# Designing a nanobody against a bacterial DUF559 protein

The target is a bacterial protein containing a DUF559 domain. Its binding site is mostly helical and rich in arginine and lysine, with nonpolar side chains among them. The binder is a nanobody of 117 residues, numbered sequentially rather than by an antibody scheme.

Target sequence: MSMERFSREEQNRRARELRRNMTPEERLLWSRLRSNQMGVAFRKQQALGFYFADFVCFEKKLVVELDGSQHAGSEYDAVRDAELRARGFTVLRFWNNEVRENLEGVMERIAEALA

Starting nanobody: QVQLQESGGGLVQAGGSLRLSCAASGSIFSKLDMGWYRQAPGKQRELVAVIVLELTNYADSVKGRFTISRDNAKNTVYLQMDSLRPEDTAVYYCNARYFEDPDEDYWGQGTQVTVSS

Predicted complex (target, then binder):
Amino acid sequence: MSMERFSREEQNRRARELRRNMTPEERLLWSRLRSNQMGVAFRKQQALGFYFADFVCFEKKLVVELDGSQHAGSEYDAVRDAELRARGFTVLRFWNNEVRENLEGVMERIAEALA
Amino acid sequence: QVQLQESGGGLVQAGGSLRLSCAASGSIFSKLDMGWYRQAPGKQRELVAVIVLELTNYADSVKGRFTISRDNAKNTVYLQMDSLRPEDTAVYYCNARYFEDPDEDYWGQGTQVTVSS
């Protein structure tokens, strides 16, 4: 697979901006993922090649994405998700209202994906 | 630099209630995400409840029995603990994080809760 890459500086700048601008829903989910609380390590706001992920577990190759994170529209999300899946990642996507209204269900789906 | 002080712990019989308080100082309270953690002897510290703005979430083991709330005017977060069980016995810690730096934890000294059968 041949992919164009952002410069190292551009990737770093985008990562810094995203970390500063986590939504309340992203912060709520992070409070449950951080500190190996699910038995594996997650990283937040992680650059993955040309793409950026809200949360990543490298050990299990799991990406978790929340709707409304500030990136381009659904067409770009579909291309990114397909490329991540081609690299062996499982990609779970949740709407912000799912996190607000049913965080327990979100955590159950994440736990199933980590199993 | 955030300073947190817990209060309200103590000894209580199973089925009873306690209300923990955590007063925060040294920060702009509205910029803090707050939570309660607990640690029983020989166990790892675990999340009990978290409050992000008006959003709340609870560990399964306490859902329906514990309620987290905040009073911005008093710079205080509360944990109302009802229907207490012996397995709730632990040191309870207040936690704060700035929403702009969610990896930097601030902790109180902890308050002991002991639930007798």

In the starting design, the nanobody's CDR2 loop lies against the target's Pro24, Arg27 and Leu28, while CDR3 reaches Met22, Trp30, Arg34 and Lys44. All structures and effects described here come from computation, not from experiment. Each design is built from the running best and compared with it.

## L55F

Leu55, in CDR2, rests against the target's Pro24, Leu28 and Arg100. What does phenylalanine do here?

The mutation is expected to hurt badly, and the nanobody can no longer be placed reliably. Both side chains are hydrophobic, so the ring's size or shape is the likely problem.

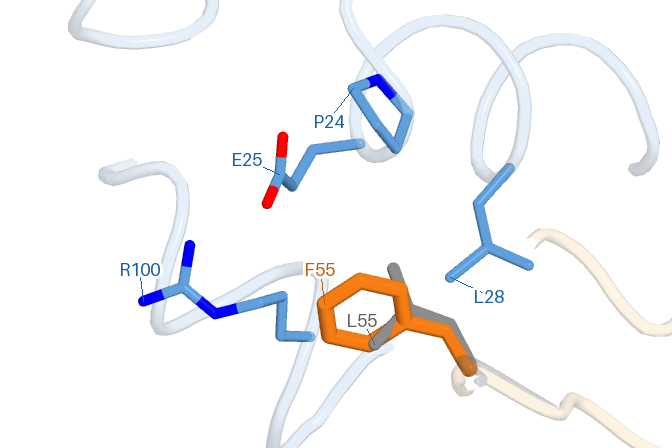
L55F overlaid on the earlier pose near Pro24, Glu25, Leu28 and Arg100, with the old side chain gray, the new one orange and target residues blue. Each close-up shows one of several predicted models, with close polar atoms joined by dashes; a bond that most other predictions lack is treated as absent in the text.

## V52L/D103Y

Val52 in CDR2 touches the target's Pro24, Arg27 and Leu28. Asp103 in CDR3 hydrogen-bonds to its Trp30 and forms a salt bridge with its Lys44. How do two larger residues fare?

The predicted effect is about neutral, and the running best stays. However, the nanobody docks differently: Leu52 meets the target's Phe50, Tyr51 and Glu83, while Tyr103 only grazes Arg8 and Asn12. The tie therefore does not show that the original site accepts these mutations.

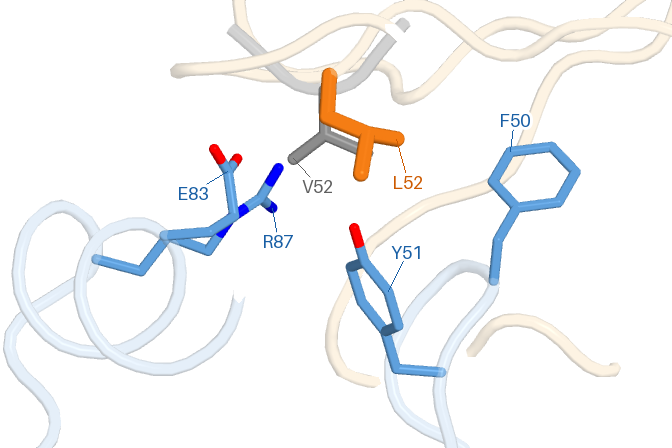
V52L near target Phe50, Tyr51, Glu83 and Arg87, with the old binder overlaid on the new pose.

## D33W/N57E/F99Q/D105Y

Asp33 in CDR1 and Asp105 in CDR3 form salt bridges with the target's Arg27 and Arg34, respectively. Asn57 in CDR2 hydrogen-bonds to Arg32 and touches Leu103, and Phe99 in CDR3 lies against Arg27. What follows from changing all four?

The predicted effect is strongly negative, with no dependable pose. Removing acidic partners from a basic surface is a plausible cause, though no mutation is isolated.

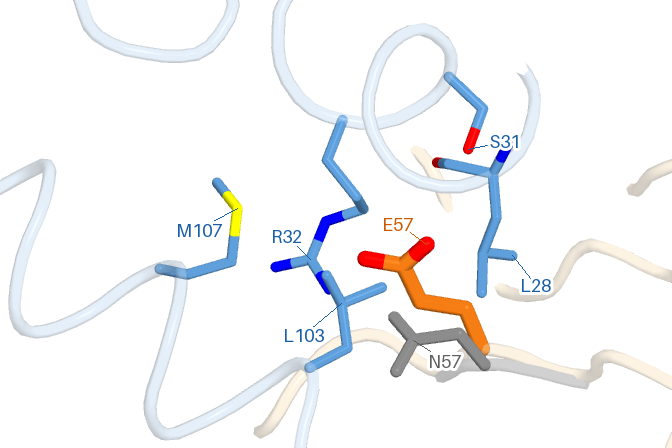
N57E overlaid on the earlier pose near target Leu28, Arg32 and Leu103.

## R97V

Arg97 in CDR3 presses against the target's Arg34, bringing like charges together. Does an uncharged valine make a difference?

Little change is expected, so the mutation is not kept. Val97 still touches Arg34, and the nanobody's Asn95 gains a hydrogen bond to it. The contacts look more favorable and do not explain the tie.

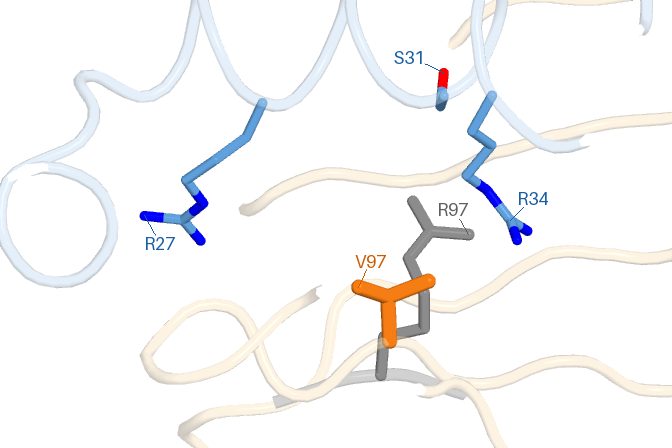
R97V beside target Arg27, Ser31 and Arg34.

## V52I/L53G/N57S/R97L

In CDR2, Val52 and Leu53 both touch the target's Pro24, and Asn57 bonds to Arg32. Arg97 lies against Arg34. How does this combination compare?

It is expected to hurt, and its pose is uncertain. Isoleucine adds bulk while glycine removes a side chain and loosens the backbone. Either could disturb the fit around Pro24.

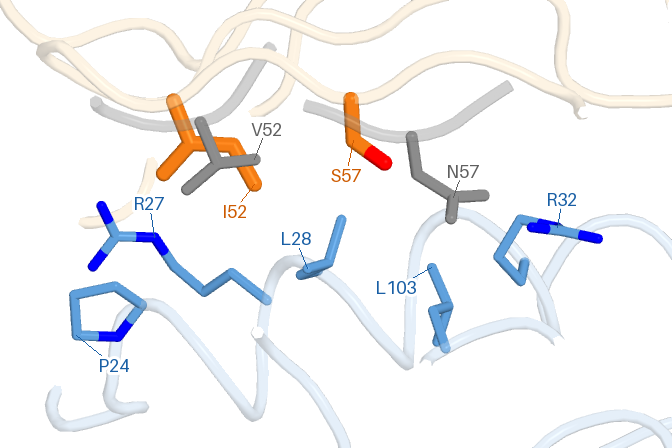
V52I and N57S near target Pro24, Arg27, Leu28, Arg32 and Leu103.

## L55N/F99L

Leu55 covers the target's Pro24 and Leu28, and Phe99 contacts Arg27. What happens with asparagine and leucine in their places?

A large negative effect is predicted, and no convincing complex emerges. A polar amide probably suits the nonpolar patch poorly, although F99L may contribute.

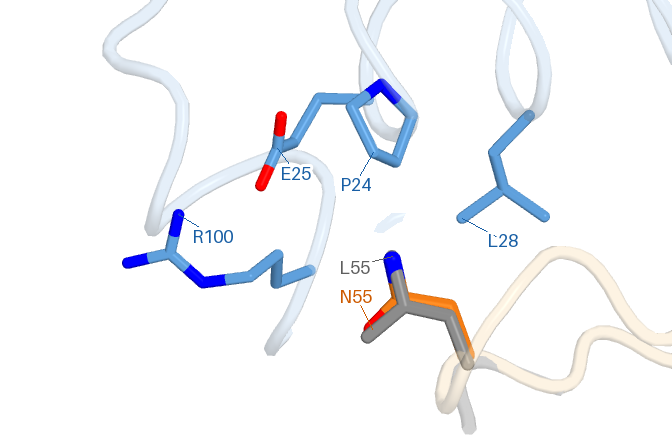
L55N overlaid on the earlier pose near target Pro24, Leu28 and Arg100.

## L55T/F99R/D103Q/D105N

Leu55 and Phe99 provide packing, while Asp103 and Asp105 pair with the target's Lys44 and Arg34. What do these polar replacements bring?

Together they are expected to hurt severely, leaving the pose unresolved. Threonine offers less nonpolar surface, and CDR3 becomes more positive opposite an already positive site. Both may matter.

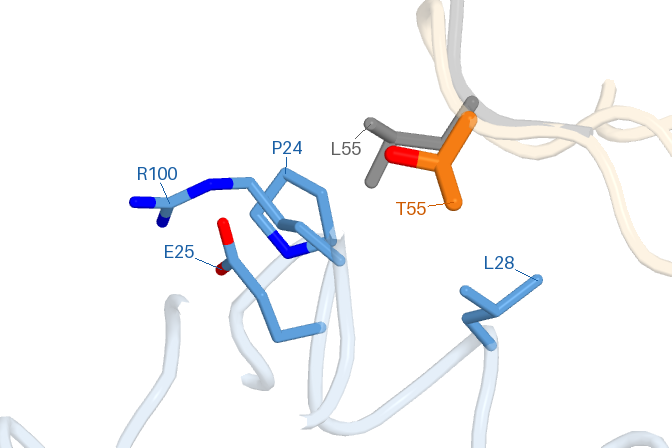
L55T overlaid on the earlier pose near target Pro24, Leu28 and Arg100.

## V50I/L55G/D105I

Val50 in CDR2 just brushes the target's Leu28 and Ser31. Leu55 sits against Pro24, Leu28 and Arg100, and Asp105 pairs with Arg34. Where does this set lead?

The predicted effect is sharply negative, with no trustworthy placement. Glycine cannot supply leucine's packing, and isoleucine cannot form a salt bridge, so either loss could be responsible.

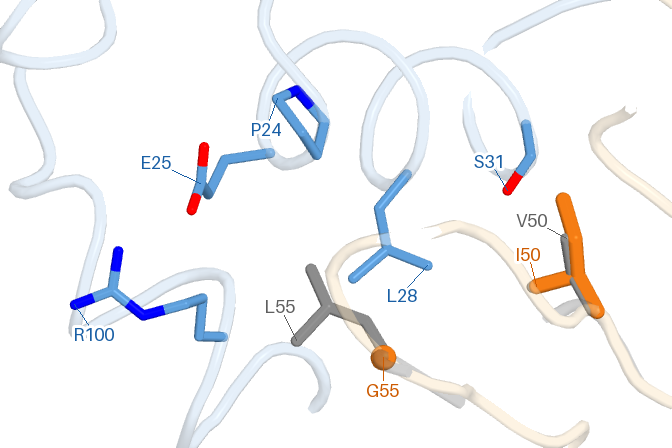
L55G and V50I overlaid on the earlier pose near target Pro24, Leu28, Ser31 and Arg100.

## N57S/R97V/Y98S/F99P

Asn57 bonds to the target's Arg32. In CDR3, Arg97 touches Arg34, Phe99 touches Arg27, and Tyr98 has no lasting contact. What comes of smaller residues throughout?

The combination is expected to help and becomes the running best. Ser57 keeps the hydrogen bond, Pro99 still meets Arg27, Val97 only skims Arg34, and Ser98 makes no steady contact. Reduced repulsion or a reshaped CDR3 may contribute, but R97V alone was neutral, and no single mutation can be credited.

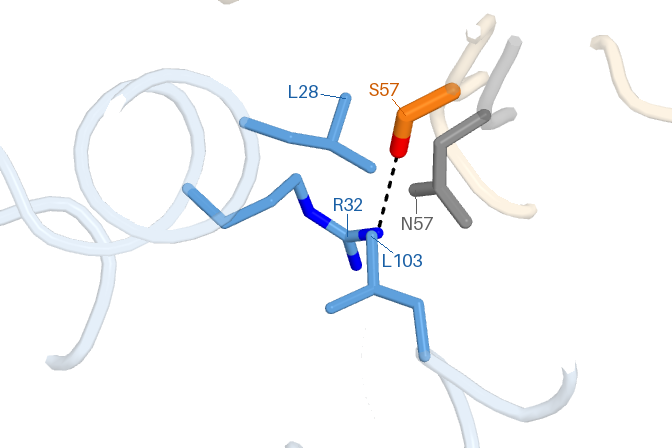
N57S beside target Leu28, Arg32 and Leu103.

## L55V/S57W/P99E/D103W

Leu55 lies on the target's Pro24 and Leu28, Ser57 bonds to Arg32, and Pro99 touches Arg27. Asp103 now scarcely reaches Lys44. How does the design respond to these swaps?

They are expected to hurt greatly, and docking becomes unreliable. Valine may be too short for the patch, or the tryptophans too bulky.

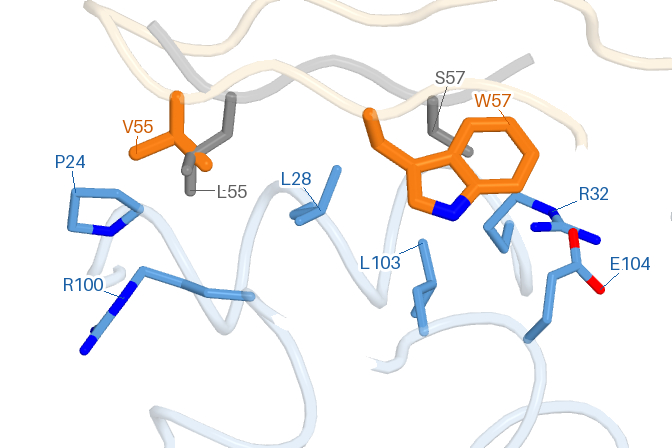
S57W and L55V near target Pro24, Leu28, Arg32, Arg100 and Leu103.

## L53K

Leu53 in CDR2 leans on the target's Pro24. What is the effect of lysine?

The predicted effect is positive, and Lys53 joins the running best. It too touches Pro24, so the contacts do not explain the gain. Its hydrocarbon stem may preserve the packing while its charged tip faces water.

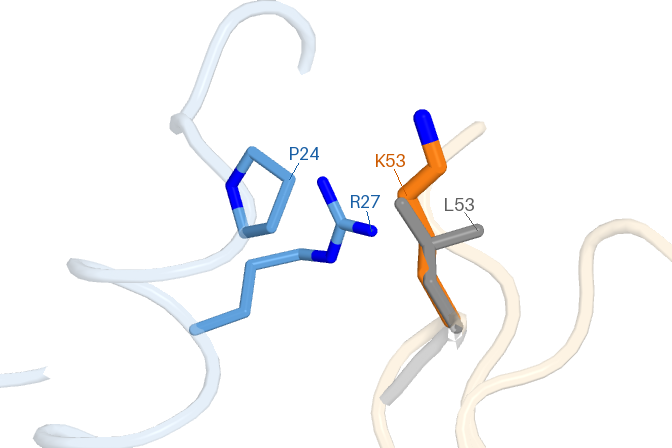
L53K beside target Pro24 and Arg27.

## P99Y/P102V/D105E

Within CDR3, Pro99 touches the target's Arg27, Pro102 now touches Arg19, and Asp105 pairs with Arg34. What results from replacing both prolines and lengthening the acid?

This design is expected to help, and all three mutations carry forward. Tyr99 packs against Met22, Arg27, Trp30 and Lys44 and hydrogen-bonds to Trp30. Glu105 retains the salt bridge, while Val102 has no stable contact. The tyrosine's broad reach is a likely contributor, though it is not isolated here.

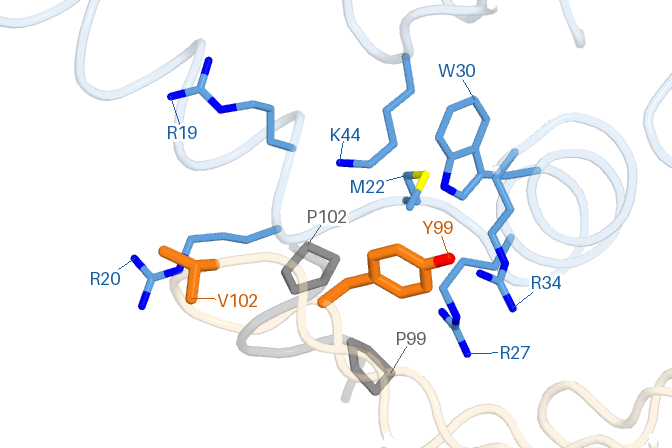
P99Y and P102V near target Arg19, Met22, Arg27, Trp30 and Lys44.

## S57V/D101S

Ser57 hydrogen-bonds to the target's Arg32, and Asp101 in CDR3 forms a salt bridge with Arg20. How do valine and serine compare?

The predicted effect is heavily negative, and the pose is in doubt. Valine's side chain cannot hydrogen-bond, and serine has no charge, but this pair does not separate the two losses.

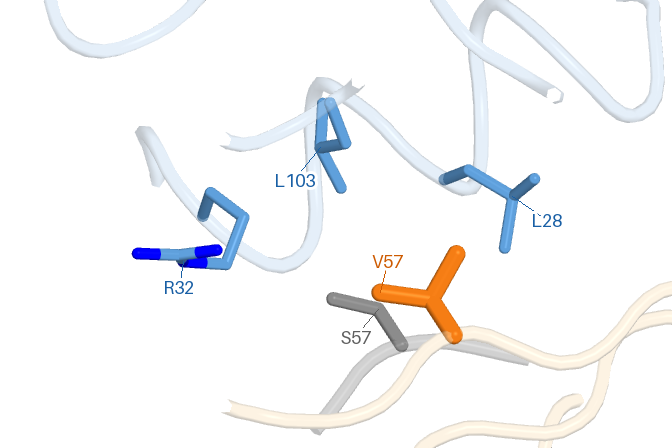
S57V beside target Leu28, Arg32 and Leu103.

## V50L/V52L/L55E/D103P

Val50 touches the target's Ser31, Val52 and Leu55 flank Pro24 and Leu28, and Asp103 again pairs with Lys44. What do these four mutations do?

They are expected to hurt considerably, with no credible pose. Glu55 would put a charge on a nonpolar patch beside the target's Glu25. Crowding by the leucines and loss of the Lys44 salt bridge are also possible causes.

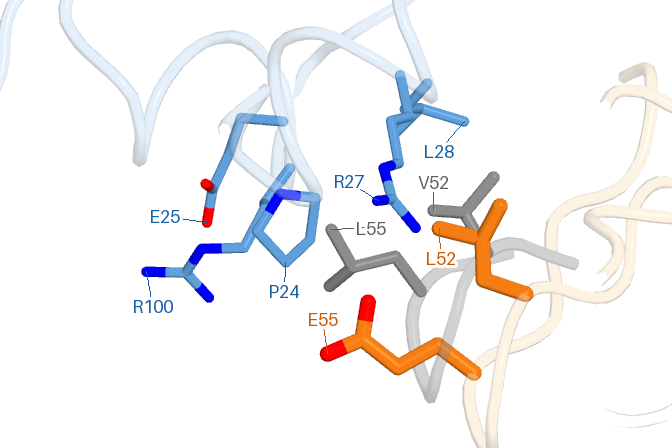
V52L and L55E near target Pro24, Glu25, Arg27, Leu28 and Arg100.

## Y99F

Tyr99 lies among the target's Met22, Arg27, Trp30 and Lys44, bonding to Trp30. What happens without its hydroxyl?

The predicted effect is negative, so tyrosine stays. Phe99 touches the same residues but lacks the hydrogen bond, suggesting that the hydroxyl is useful when a ring occupies this spot.

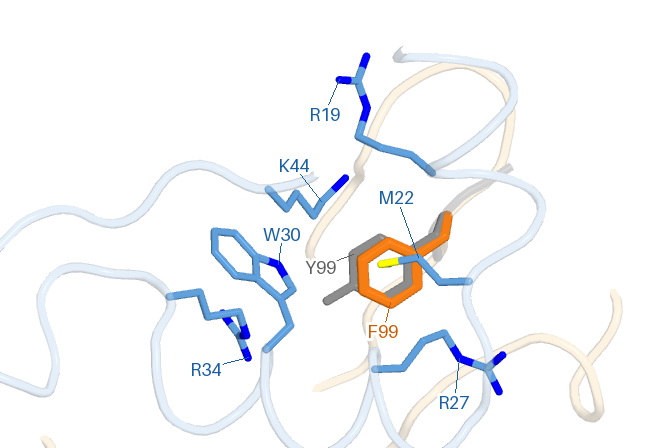
Y99F among target Met22, Arg27, Trp30 and Lys44.

## Y99Q

Tyr99 offers that same pocket both a ring and a polar tip. How does glutamine compare?

No appreciable change is expected, and the running best stands. Gln99 touches only Arg27, but the nanobody's Val102 now meets Met22, Arg27 and Trp30. Meanwhile, Asp33 loses its packing against Arg27, and Leu55 its contact with Glu25. Val102 appears to compensate for the ring, so neither tyrosine nor its hydrogen bond seems indispensable.

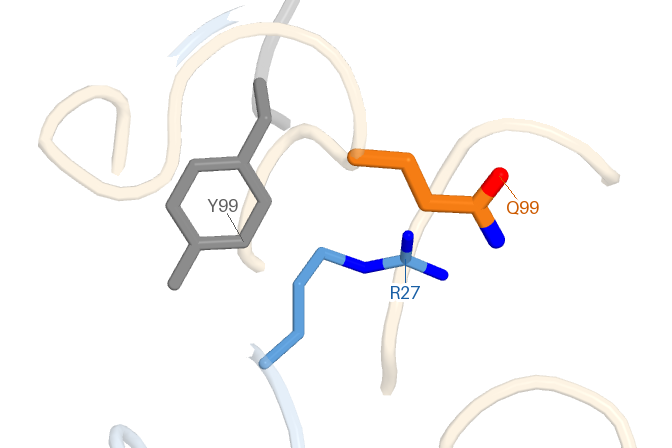
Y99Q beside target Arg27, with the old binder overlaid on the new pose.

## D101G/E105D

Asp101 and Glu105 form salt bridges with the target's Arg20 and Arg34, respectively. What follows from glycine at one and a return to aspartate at the other?

The pair is expected to help and becomes the running best. Asp105 keeps its salt bridge, while Gly101 hardly reaches Arg20. A more flexible loop or a better-fitting acid might explain the gain. The Arg20 bridge looks dispensable, which points toward Val57 as the problem in S57V/D101S.

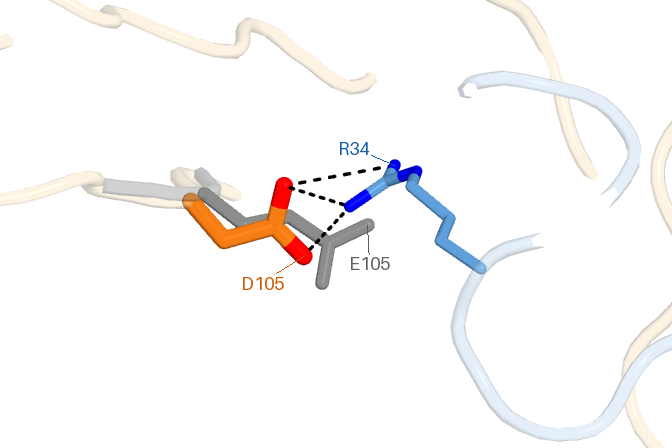
E105D beside target Arg34.

## The resulting nanobody

The best design overall carries L53K/N57S/R97V/Y98S/F99Y/D101G/P102V. It is predicted to be far better than the start, and its interface is modelled with confidence.

Final sequence: QVQLQESGGGLVQAGGSLRLSCAASGSIFSKLDMGWYRQAPGKQRELVAVIVKELTSYADSVKGRFTISRDNAKNTVYLQMDSLRPEDTAVYYCNAVSYEGVDEDYWGQGTQVTVSS

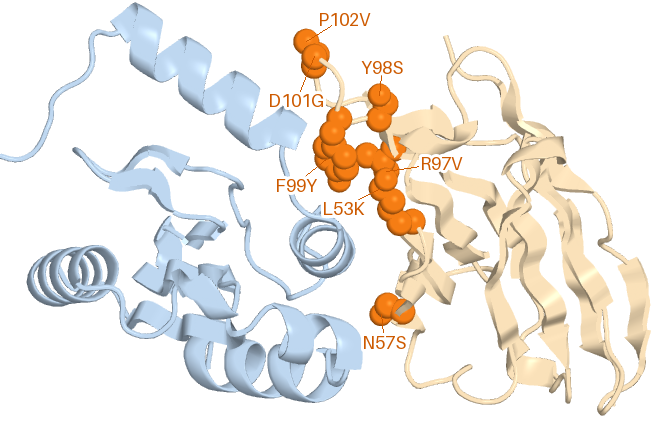
The final complex, with the target pale blue, the nanobody pale orange and side chains that differ from the start as orange spheres.

## What this target wants from a binder

The predictions favor closely fitted nonpolar side chains over the target's Pro24 and Leu28, supplied by the nanobody's Val52 and Leu55. Every design replacing Leu55 fares far worse, although only phenylalanine is tested alone. Nearby, lysine is preferred to leucine at 53, and a small polar residue at 57 can hydrogen-bond to the target's Arg32.

Acidic nanobody residues meet the basic surface: Asp33 pairs with Arg27, Asp103 with Lys44, and Asp105 with Arg34. Support for these comes from the modelled contacts and combined mutations. The nanobody's Tyr37 and Asn95 also hydrogen-bond to Arg34, and its Lys63 pairs with the target's Glu104.

CDR3 does well when it covers the target's Met22, Arg27 and Trp30. Tyr99 does this in the final model, though without its earlier hydrogen bond, and glutamine with help from Val102 is predicted to do about as well.

The predictions argue against replacing Leu55, putting bulky or nonpolar residues at 57, exchanging Tyr99 for phenylalanine, or removing the acid at 33 or 105. They do not reward every salt bridge, since the best design gives up the one to Arg20.